# Fitting a three-helix binder to a greasy helical face ringed with charge

## The site and the starting binder

The target was cob(I)yrinic acid a,c-diamide adenosyltransferase from a Euryarchaeota archaeon, and the binder was a 92-residue helical minibinder. The site posed a mixed chemical problem. Its helices offered a nonpolar strip, which called for close packing, but charged side chains lay along that strip and in the neighboring loops. A binder had to cover the greasy part without stranding its own charges or leaving the target's unanswered. No laboratory measurement of affinity supports the outcomes below; they were computed, as were the structures.

Target sequence: MMAKLYTRTGDTGETGLLGPERVAKDDPRVEAMGAVDELNAVLGLTISALKEKQVRDALLKIQDDLFTVGAELAMARAGEGKKVPRIVPEHVARLEAGIDTFDVGRITEFILPRGSEGLVRLHWARTVARRAERRIVSLSRQEALNPDLLRYMNRLSSLLYQMAVWCQKKERAKTEHPSYRK

Starting binder sequence: PSGAERALRAEIRRMISELVDIGIELHNIAMEDKGGDRGLERRFYGLMRRFNALHADTVRRAPPEFMRDLLYLKILADYLKGKVDHLVAASQ

Predicted structure:
Amino acid sequence: MMAKLYTRTGDTGETGLLGPERVAKDDPRVEAMGAVDELNAVLGLTISALKEKQVRDALLKIQDDLFTVGAELAMARAGEGKKVPRIVPEHVARLEAGIDTFDVGRITEFILPRGSEGLVRLHWARTVARRAERRIVSLSRQEALNPDLLRYMNRLSSLLYQMAVWCQKKERAKTEHPSYRK
Amino acid sequence: PSGAERALRAEIRRMISELVDIGIELHNIAMEDKGGDRGLERRFYGLMRRFNALHADTVRRAPPEFMRDLLYLKILADYLKGKVDHLVAASQ
Repeated sequence: MMAKLYTRTGDTGETGLLGPERVAKDDPRVEAMGAVDELNAVLGLTISALKEKQVRDALLKIQDDLFTVGAELAMARAGEGKKVPRIVPEHVARLEAGIDTFDVGRITEFILPRGSEGLVRLHWARTVARRAERRIVSLSRQEALNPDLLRYMNRLSSLLYQMAVWCQKKERAKTEHPSYRK
Repeated sequence: PSGAERALRAEIRRMISELVDIGIELHNIAMEDKGGDRGLERRFYGLMRRFNALHADTVRRAPPEFMRDLLYLKILADYLKGKVDHLVAASQ
């Protein structure tokens, strides 16, 4: 029995660890935590398919940050005197610096989620990040959340978009230059 | 609130505090890339046994803020179970 605490109560849309008391799986906190967990998994898949080391390294740091986001959401109601994990302005600043780093200048065309496996997965990650942000905003309507956490999630989808555009530009440049001219 | 109700509320809040302490320890272990701690696993599952032993009728009689605390306790416990189980599997 040692490691197994689950019951079949999850089969009815309730999470189990309370006897007759249950948590709806669509609870805003549960939804927010699950969306962040999914985003982190999608980033793992994206990293495995990306060739650009600079982007992979940035995504690895984001994964560490998302581990902190998940912990903060889980422990947000810890009460006074606990040093719970939390997002701080430095985390947000790192994302903002990344947006500048991957700036490609003016974008004159509509960007479609097509291209290399890594690029496609980066677009996917962006959409999941936007959904995770919406879930966190929903939770914020029921309880006060760390403003830096909300800022972080907002900046993250922007950075993922910028990375996708940057990667697409590099892929096009390789096709046009290294094989045949210059 | 009755003496029994006050005692139940205090126990629920105590369990939440203990789970948060475990959560902070788990987070620090994960961020520092350290191995597992069997004492931490025992503390977590000891708390889960105490939680599962709560009597349903006592919980049902609780004021609404008890139900909010119980909901939070359950969400926190489910989150931490995933982390504890991962830690045990990784530390083999």

On the target, Met33, Phe67, Ala71, Ala74 and Met75 formed much of the nonpolar surface, with Arg77, Lys82 and Lys83 close by. The binder met them mainly with helices 1 and 3. In helix 1, His27 lay against Phe67 and Asp21 formed a salt bridge with Lys82. In helix 3, Tyr72 and Tyr79 covered the target's helices, and Asp69 paired with Arg77. Helix 2 touched the target only at its margin, near Leu5 and Leu18.

## Around Phe67 and out to the margin

The first mutant carried four mutations: lysine in place of His27, glutamate in place of Asn52, alanine in place of Val59 and tryptophan in place of Tyr79. In the parent, His27 packed against the target's Phe67, Thr68, Ala71 and Pro85, while Tyr79 covered Met33, Ala71 and Ala74. Asn52 had no steady contact, and Val59 only grazed Glu21. The mutant scored far below the parent, which was kept. Lys27 held on to Phe67 and hydrogen-bonded to Thr68 but lost Ala71 and Pro85. Trp79 gained Phe67 and Gly70, and Glu52 reached the target's Lys4. The binder also shifted, and Asp69 lost its salt bridge with Arg77. A charged lysine probably suited this nonpolar patch poorly, though the drop cannot be assigned to any one of the four.

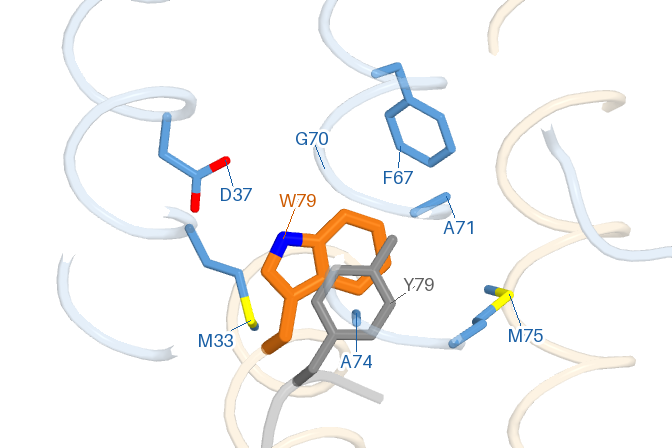
Tryptophan (orange) in place of the binder's Tyr79 (gray), with Met33, Phe67, Ala71, Ala74 and nearby target residues in blue. These views use one predicted model apiece and draw its polar contacts as dashes; the text counts only contacts that most of the models share.

Next came isoleucine in place of Lys81, near the end of helix 3. The lysine side chain had hydrogen-bonded to the backbone of the target's Ala3 and packed on Tyr6. Predicted binding was essentially unchanged, and the parent stayed. Ile81 made only a glancing contact with Leu5. The lost hydrogen bond probably counted for little at this margin.

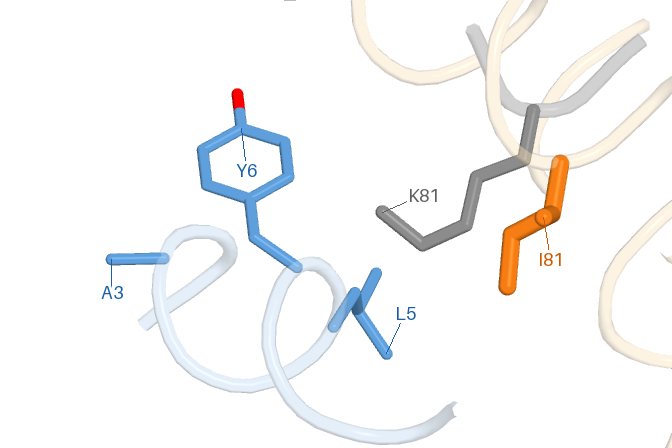
Isoleucine in place of the binder's Lys81, shown with the target's Ala3, Leu5 and Tyr6.

Leucine in place of Asn52 tested helix 2 by itself. Asn52 had no steady partner on the target. This mutant, too, was predicted to bind about as well as the parent and was not carried forward. Leu52 packed on Lys4, a contact that apparently added little, perhaps because a lysine offers a nonpolar side chain only a partial match.

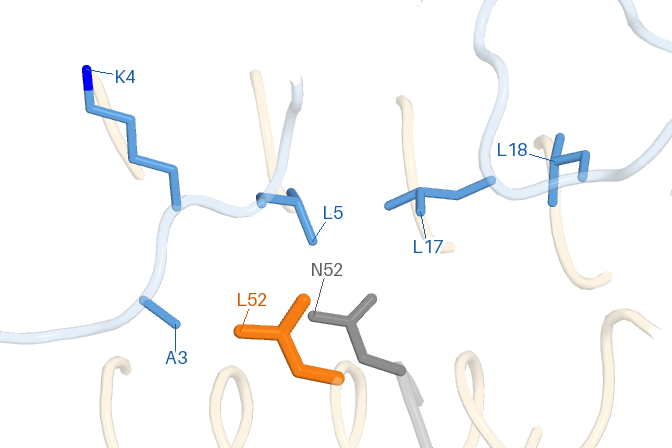
Leucine in place of the binder's Asn52, with the target's Ala3, Lys4, Leu5, Leu17 and Leu18.

## Helix 1, from Met75 to Phe67

Gly23 sat in helix 1 where it just brushed the target's Met75. The mutation put methionine in place of Gly23, and it was predicted to impair binding severely, so the parent remained. Met23 did pack on Ala71 and Met75, but the whole binder moved, and Arg68 and Tyr72 in helix 3 lost contacts with Arg77. The likely reason is bulk: a long side chain had to fit where there had been none.

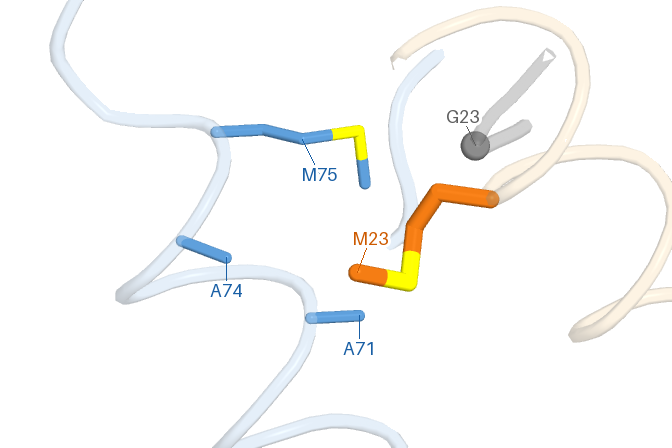
Methionine in place of the binder's Gly23, with the target's Ala71, Ala74 and Met75.

Another mutant combined phenylalanine in place of His27, alanine in place of Glu65, arginine in place of Leu71 and glutamate in place of Ala90. His27 still lay on Phe67, Thr68, Ala71 and Pro85, and Leu71 packed on Val23 of the target; Glu65 and Ala90 touched nothing there. This combination was predicted to improve binding, and all four mutations passed into the new parent. Phe27 kept every one of the histidine's contacts, and Arg71 stayed on Val23, while the binder shifted its position. A nonpolar ring plausibly suits the surface around Phe67 better than histidine, but the four changes were never separated.

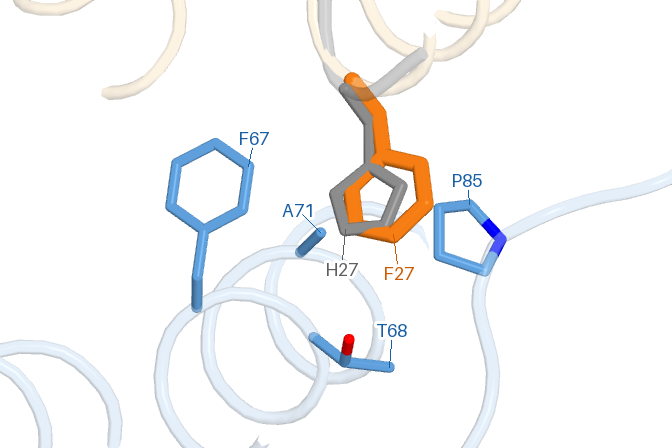
Phenylalanine in place of the binder's His27, with the target's Phe67, Thr68, Ala71 and Pro85.

## Helix 3 beside Arg77

Four mutations in helix 3 followed: lysine in place of Arg68, tryptophan in place of Tyr72, methionine in place of Lys74 and arginine in place of Ala77. In the parent, Arg68 only skimmed the target's Arg77. Tyr72 packed on Arg29, Ala74 and Arg77 and hydrogen-bonded to the backbone of Ala74. Lys74 lay on Glu21 and Val23, with a hydrogen bond to the Glu21 backbone, and Ala77 grazed Leu17. Together the changes left predicted binding about level, and none was kept. Trp72 preserved the hydrogen bond but exchanged Arg29 for Met75 and Ala78; Met74 kept its packing without the hydrogen bond. Lys68 now packed on Arg77 despite their like charges. Gains and losses may have cancelled, though the contacts cannot show how.

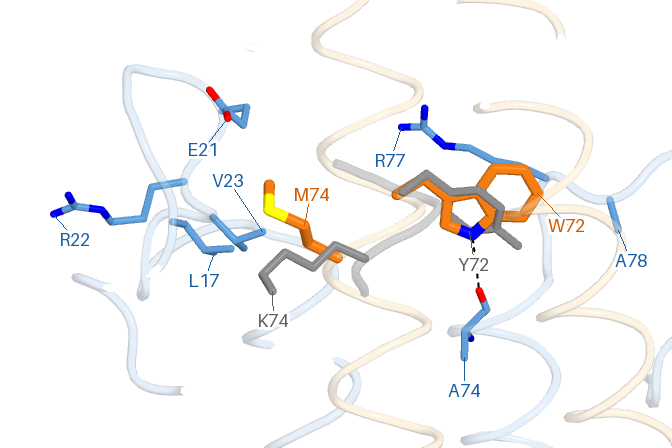
Tryptophan in place of Tyr72 and methionine in place of Lys74 on the binder, with the target's Glu21, Val23, Ala74, Arg77 and neighbors.

## Helix 1 where it meets Met75

Position 23 was tried again, with glutamate in place of Gly23, which still just brushed Met75. The mutant fell far below the parent and was set aside. The modelling gave no trustworthy placement of this binder on the target, so its contacts cannot be read. A larger, charged side chain beside a methionine is a plausible cause.

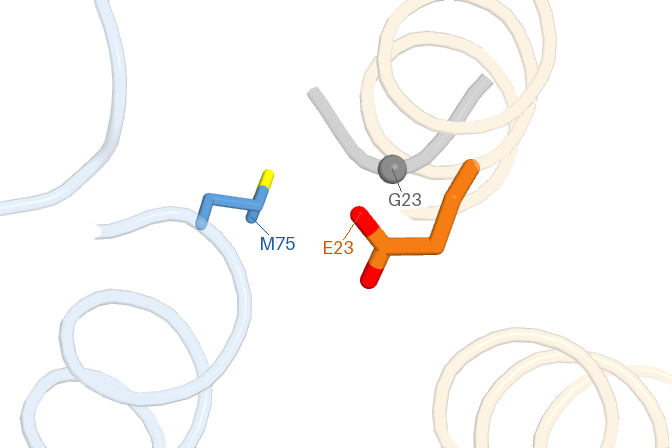
Glutamate in place of the binder's Gly23, laid onto the earlier design's pose, with the target's Met75.

The next mutation at this position was alanine in place of Gly23, against the same slight contact with Met75. It scored above the parent and was carried forward. Ala23 itself touched Met75 no more firmly, but the binder resettled: Ile24 packed on Met75, and Arg68 formed a salt bridge with the target's Asp27, while Ala30 and Met31 let go of Phe67. One inference fits all three substitutions: alanine favors a helix more than glycine does, yet adds far less bulk than methionine or glutamate.

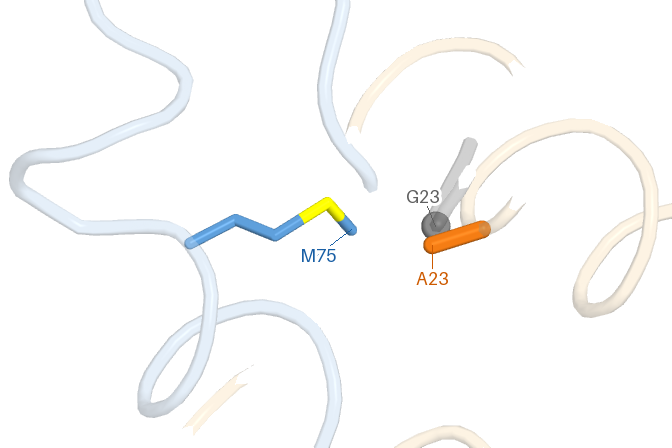
Alanine in place of the binder's Gly23, with the target's Met75.

## Lys82, Asp27 and the aromatic side chains of helix 3

The next mutant joined glutamate in place of Asp21, leucine in place of Val59, phenylalanine in place of Tyr79 and tyrosine in place of Leu80. Asp21 held a salt bridge with Lys82. In the resettled parent, Tyr79 packed on the target's Asp37 and Phe67 and hydrogen-bonded to Asn40. Leu80 skimmed Phe67, and Val59 had no steady contact. Predicted binding dropped sharply, and the parent stood. Again no dependable pose emerged, so neither the contacts nor the blame can be divided among the four. Phenylalanine does lack the hydroxyl that lets tyrosine hydrogen-bond, which may have contributed.

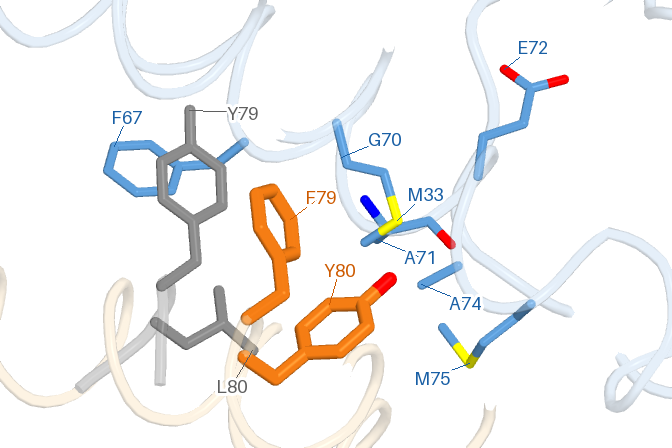
Phenylalanine in place of Tyr79 and tyrosine in place of Leu80 on the binder, laid onto the earlier design's pose, with the target's Met33, Phe67, Ala71, Ala74 and neighbors.

Histidine in place of Tyr72 was then tried alone. Tyr72 now hydrogen-bonded to Asp27 and packed on Asp27, Arg29, Val30, Met33 and Ala74 of the target. The mutant came out level with the parent, which was retained. His72 kept the hydrogen bond and all the packing except that on Val30. A smaller polar ring could apparently do most of the tyrosine's work.

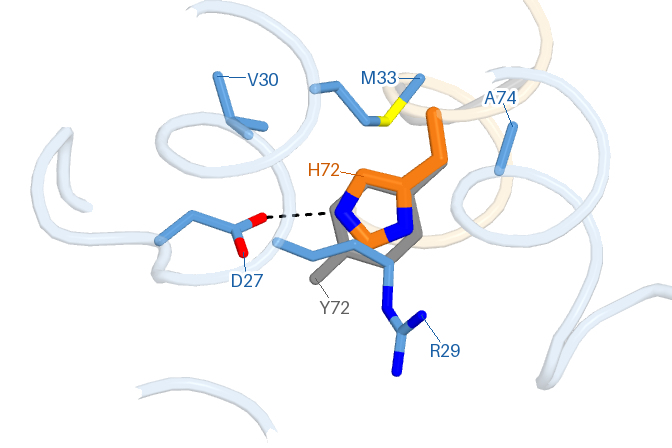
Histidine in place of the binder's Tyr72, with the target's Asp27, Arg29, Val30, Met33 and Ala74.

Aspartate in place of Tyr72 challenged the same set of contacts. This time the mutation was predicted to impair binding badly, and it was rejected. Asp72 formed a salt bridge with Arg29 and still packed on Ala74, but its contacts with Asp27, Val30 and Met33 were gone, as was the salt bridge between Arg68 and Asp27. The new ion pair probably could not repay the loss of a ring's broad surface.

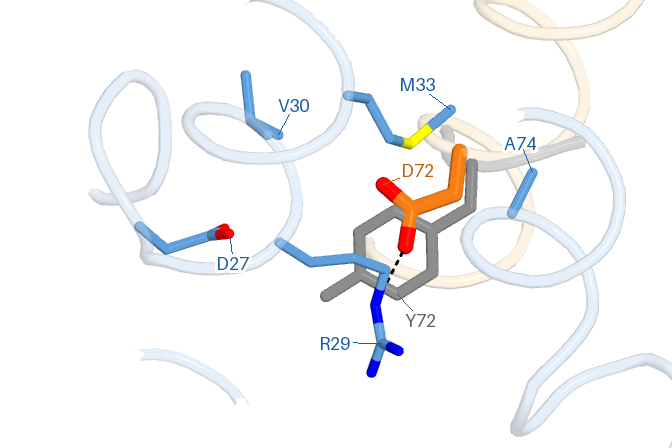
Aspartate in place of the binder's Tyr72, with the target's Asp27, Arg29, Val30, Met33 and Ala74.

## Helix 1 again, and positions behind the interface

Leucine in place of Ile16 was a modest change near the start of helix 1, where the isoleucine grazed Ala78 of the target. Even so, the mutant ranked far below the parent and was dropped. Leu16 had no steady contact, and the binder shifted: Val20 left Lys82 and Phe27 left Thr68, while Tyr79 gained Met33, Gly70 and Ala74. The two side chains are equally greasy and equal in size, so the contacts do not explain so large a fall. A difference in shape may have mattered.

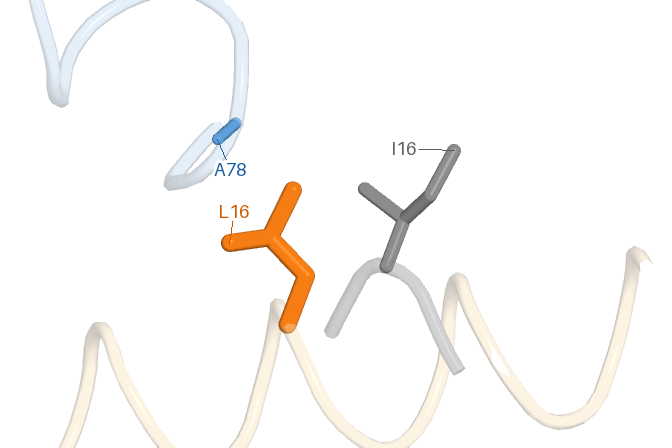
Leucine in place of the binder's Ile16, with the target's Ala78.

A further mutant brought together arginine in place of Ser17, asparagine in place of His55, methionine in place of Arg68 and glutamine in place of Tyr79. Ser17 had hydrogen-bonded to Lys82, Arg68 had paired with Asp27, and Tyr79 had met Asp37, Phe67 and Asn40; His55 touched no target residue. The result was a near tie, and the parent was kept. Arg17 hydrogen-bonded to the backbone of Ala78 and Glu80 even with Lys82 close by. Met68 packed on Asp27 without the salt bridge, and Gln79 kept only Asp37. The new hydrogen bonds may have offset what was lost.

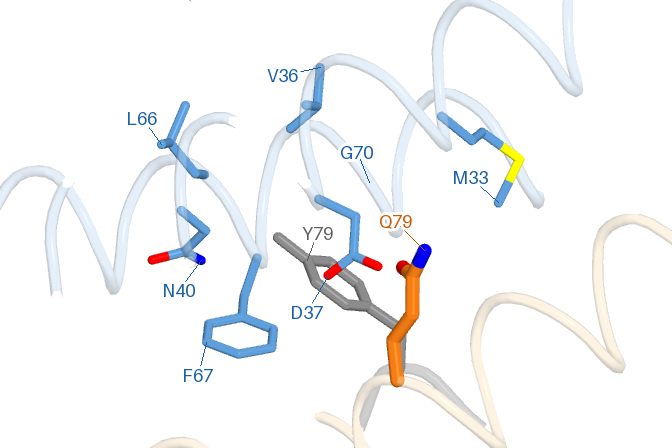
Glutamine in place of the binder's Tyr79, with the target's Met33, Asp37, Asn40, Phe67 and neighbors.

Valine in place of Ile24 trimmed a side chain that packed on Met75 and Val84. Predicted binding hardly moved, and the parent carried on. Val24 kept both contacts, which suggests that the smaller nonpolar side chain still filled the space well enough.

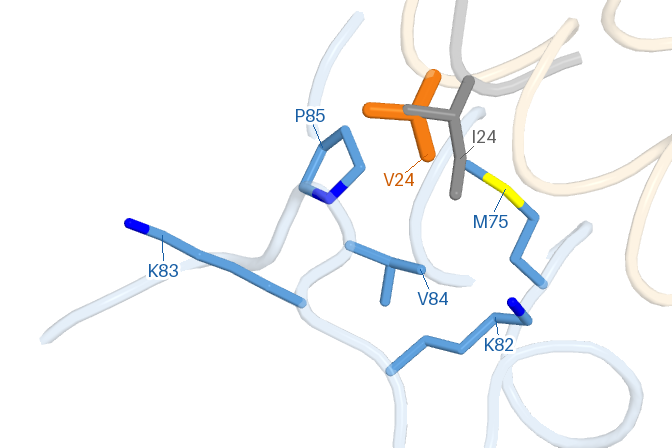
Valine in place of the binder's Ile24, with the target's Met75, Lys82, Lys83, Val84 and Pro85.

Asparagine in place of His55 was also examined alone, in helix 2 and out of reach of the target. It was predicted to impair binding strongly, and the parent was left unchanged. Asn55 touched the target no more than histidine had. The binder moved, however, and Arg68 lost its salt bridge with Asp27. That loss is not a sufficient explanation, because the earlier combination lacked the same salt bridge, contained this same mutation and still held level. The cause remains open.

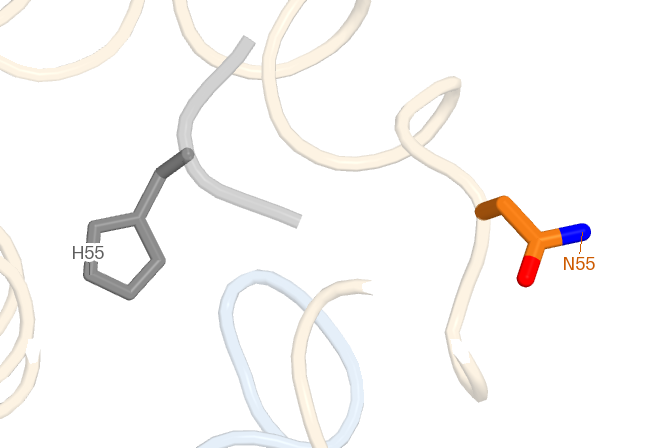
Asparagine in place of the binder's His55, with the old binder laid onto the new pose; no target residue is close enough to be drawn.

## The final binder

The best design overall was the parent that held alanine at 23, phenylalanine at 27, alanine at 65, arginine at 71 and glutamate at 90. It was predicted to bind far better than the starting binder.

Final binder sequence: PSGAERALRAEIRRMISELVDIAIELFNIAMEDKGGDRGLERRFYGLMRRFNALHADTVRRAPPAFMRDLRYLKILADYLKGKVDHLVAESQ

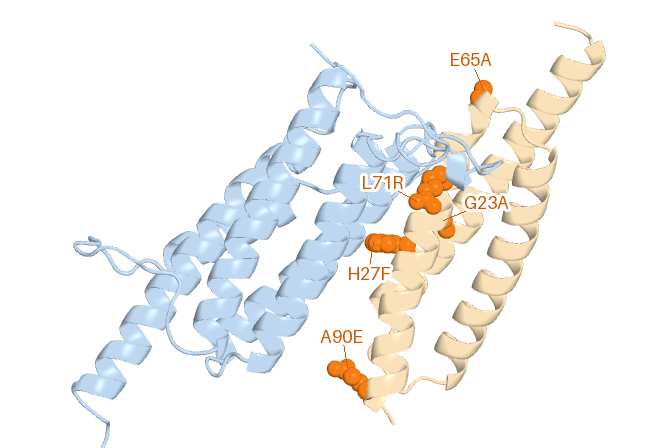
The whole final complex, with the target in pale blue, the binder in pale orange and the side chains that differ from the start as orange spheres.

## What this target wants from a binder

The predictions favor a nonpolar core flanked by matched charges. Opposite Phe67, Ala71 and Pro85, position 27 seems to want a nonpolar aromatic side chain rather than lysine, although both were tested only in combinations. Position 23, beside Met75, favors alanine: glycine scored lower, and methionine and glutamate were much worse. Position 24 needs a compact greasy side chain, and isoleucine and valine served about equally.

At position 72, a ring that can also hydrogen-bond is favored against Asp27, Arg29 and Met33. Histidine matched tyrosine, tryptophan held level within an earlier group, and aspartate failed despite its salt bridge. Tyrosine at 79 is a reasonable choice near Phe67 and Asn40, but its substitutes were never isolated, and glutamine was tolerated in company. Asp21 and Asp69 offer sensible partners for Lys82 and Arg77, though neither was tested alone.

The margin near Lys4 and Tyr6 appears forgiving, since new contacts there brought no predicted gain. What to avoid is bulk at 23, an acid at 72 and casual changes at 16 or 55, where large predicted losses followed small substitutions that direct contacts do not explain. For position 55 that caution is weaker, because the same change was tolerated alongside others.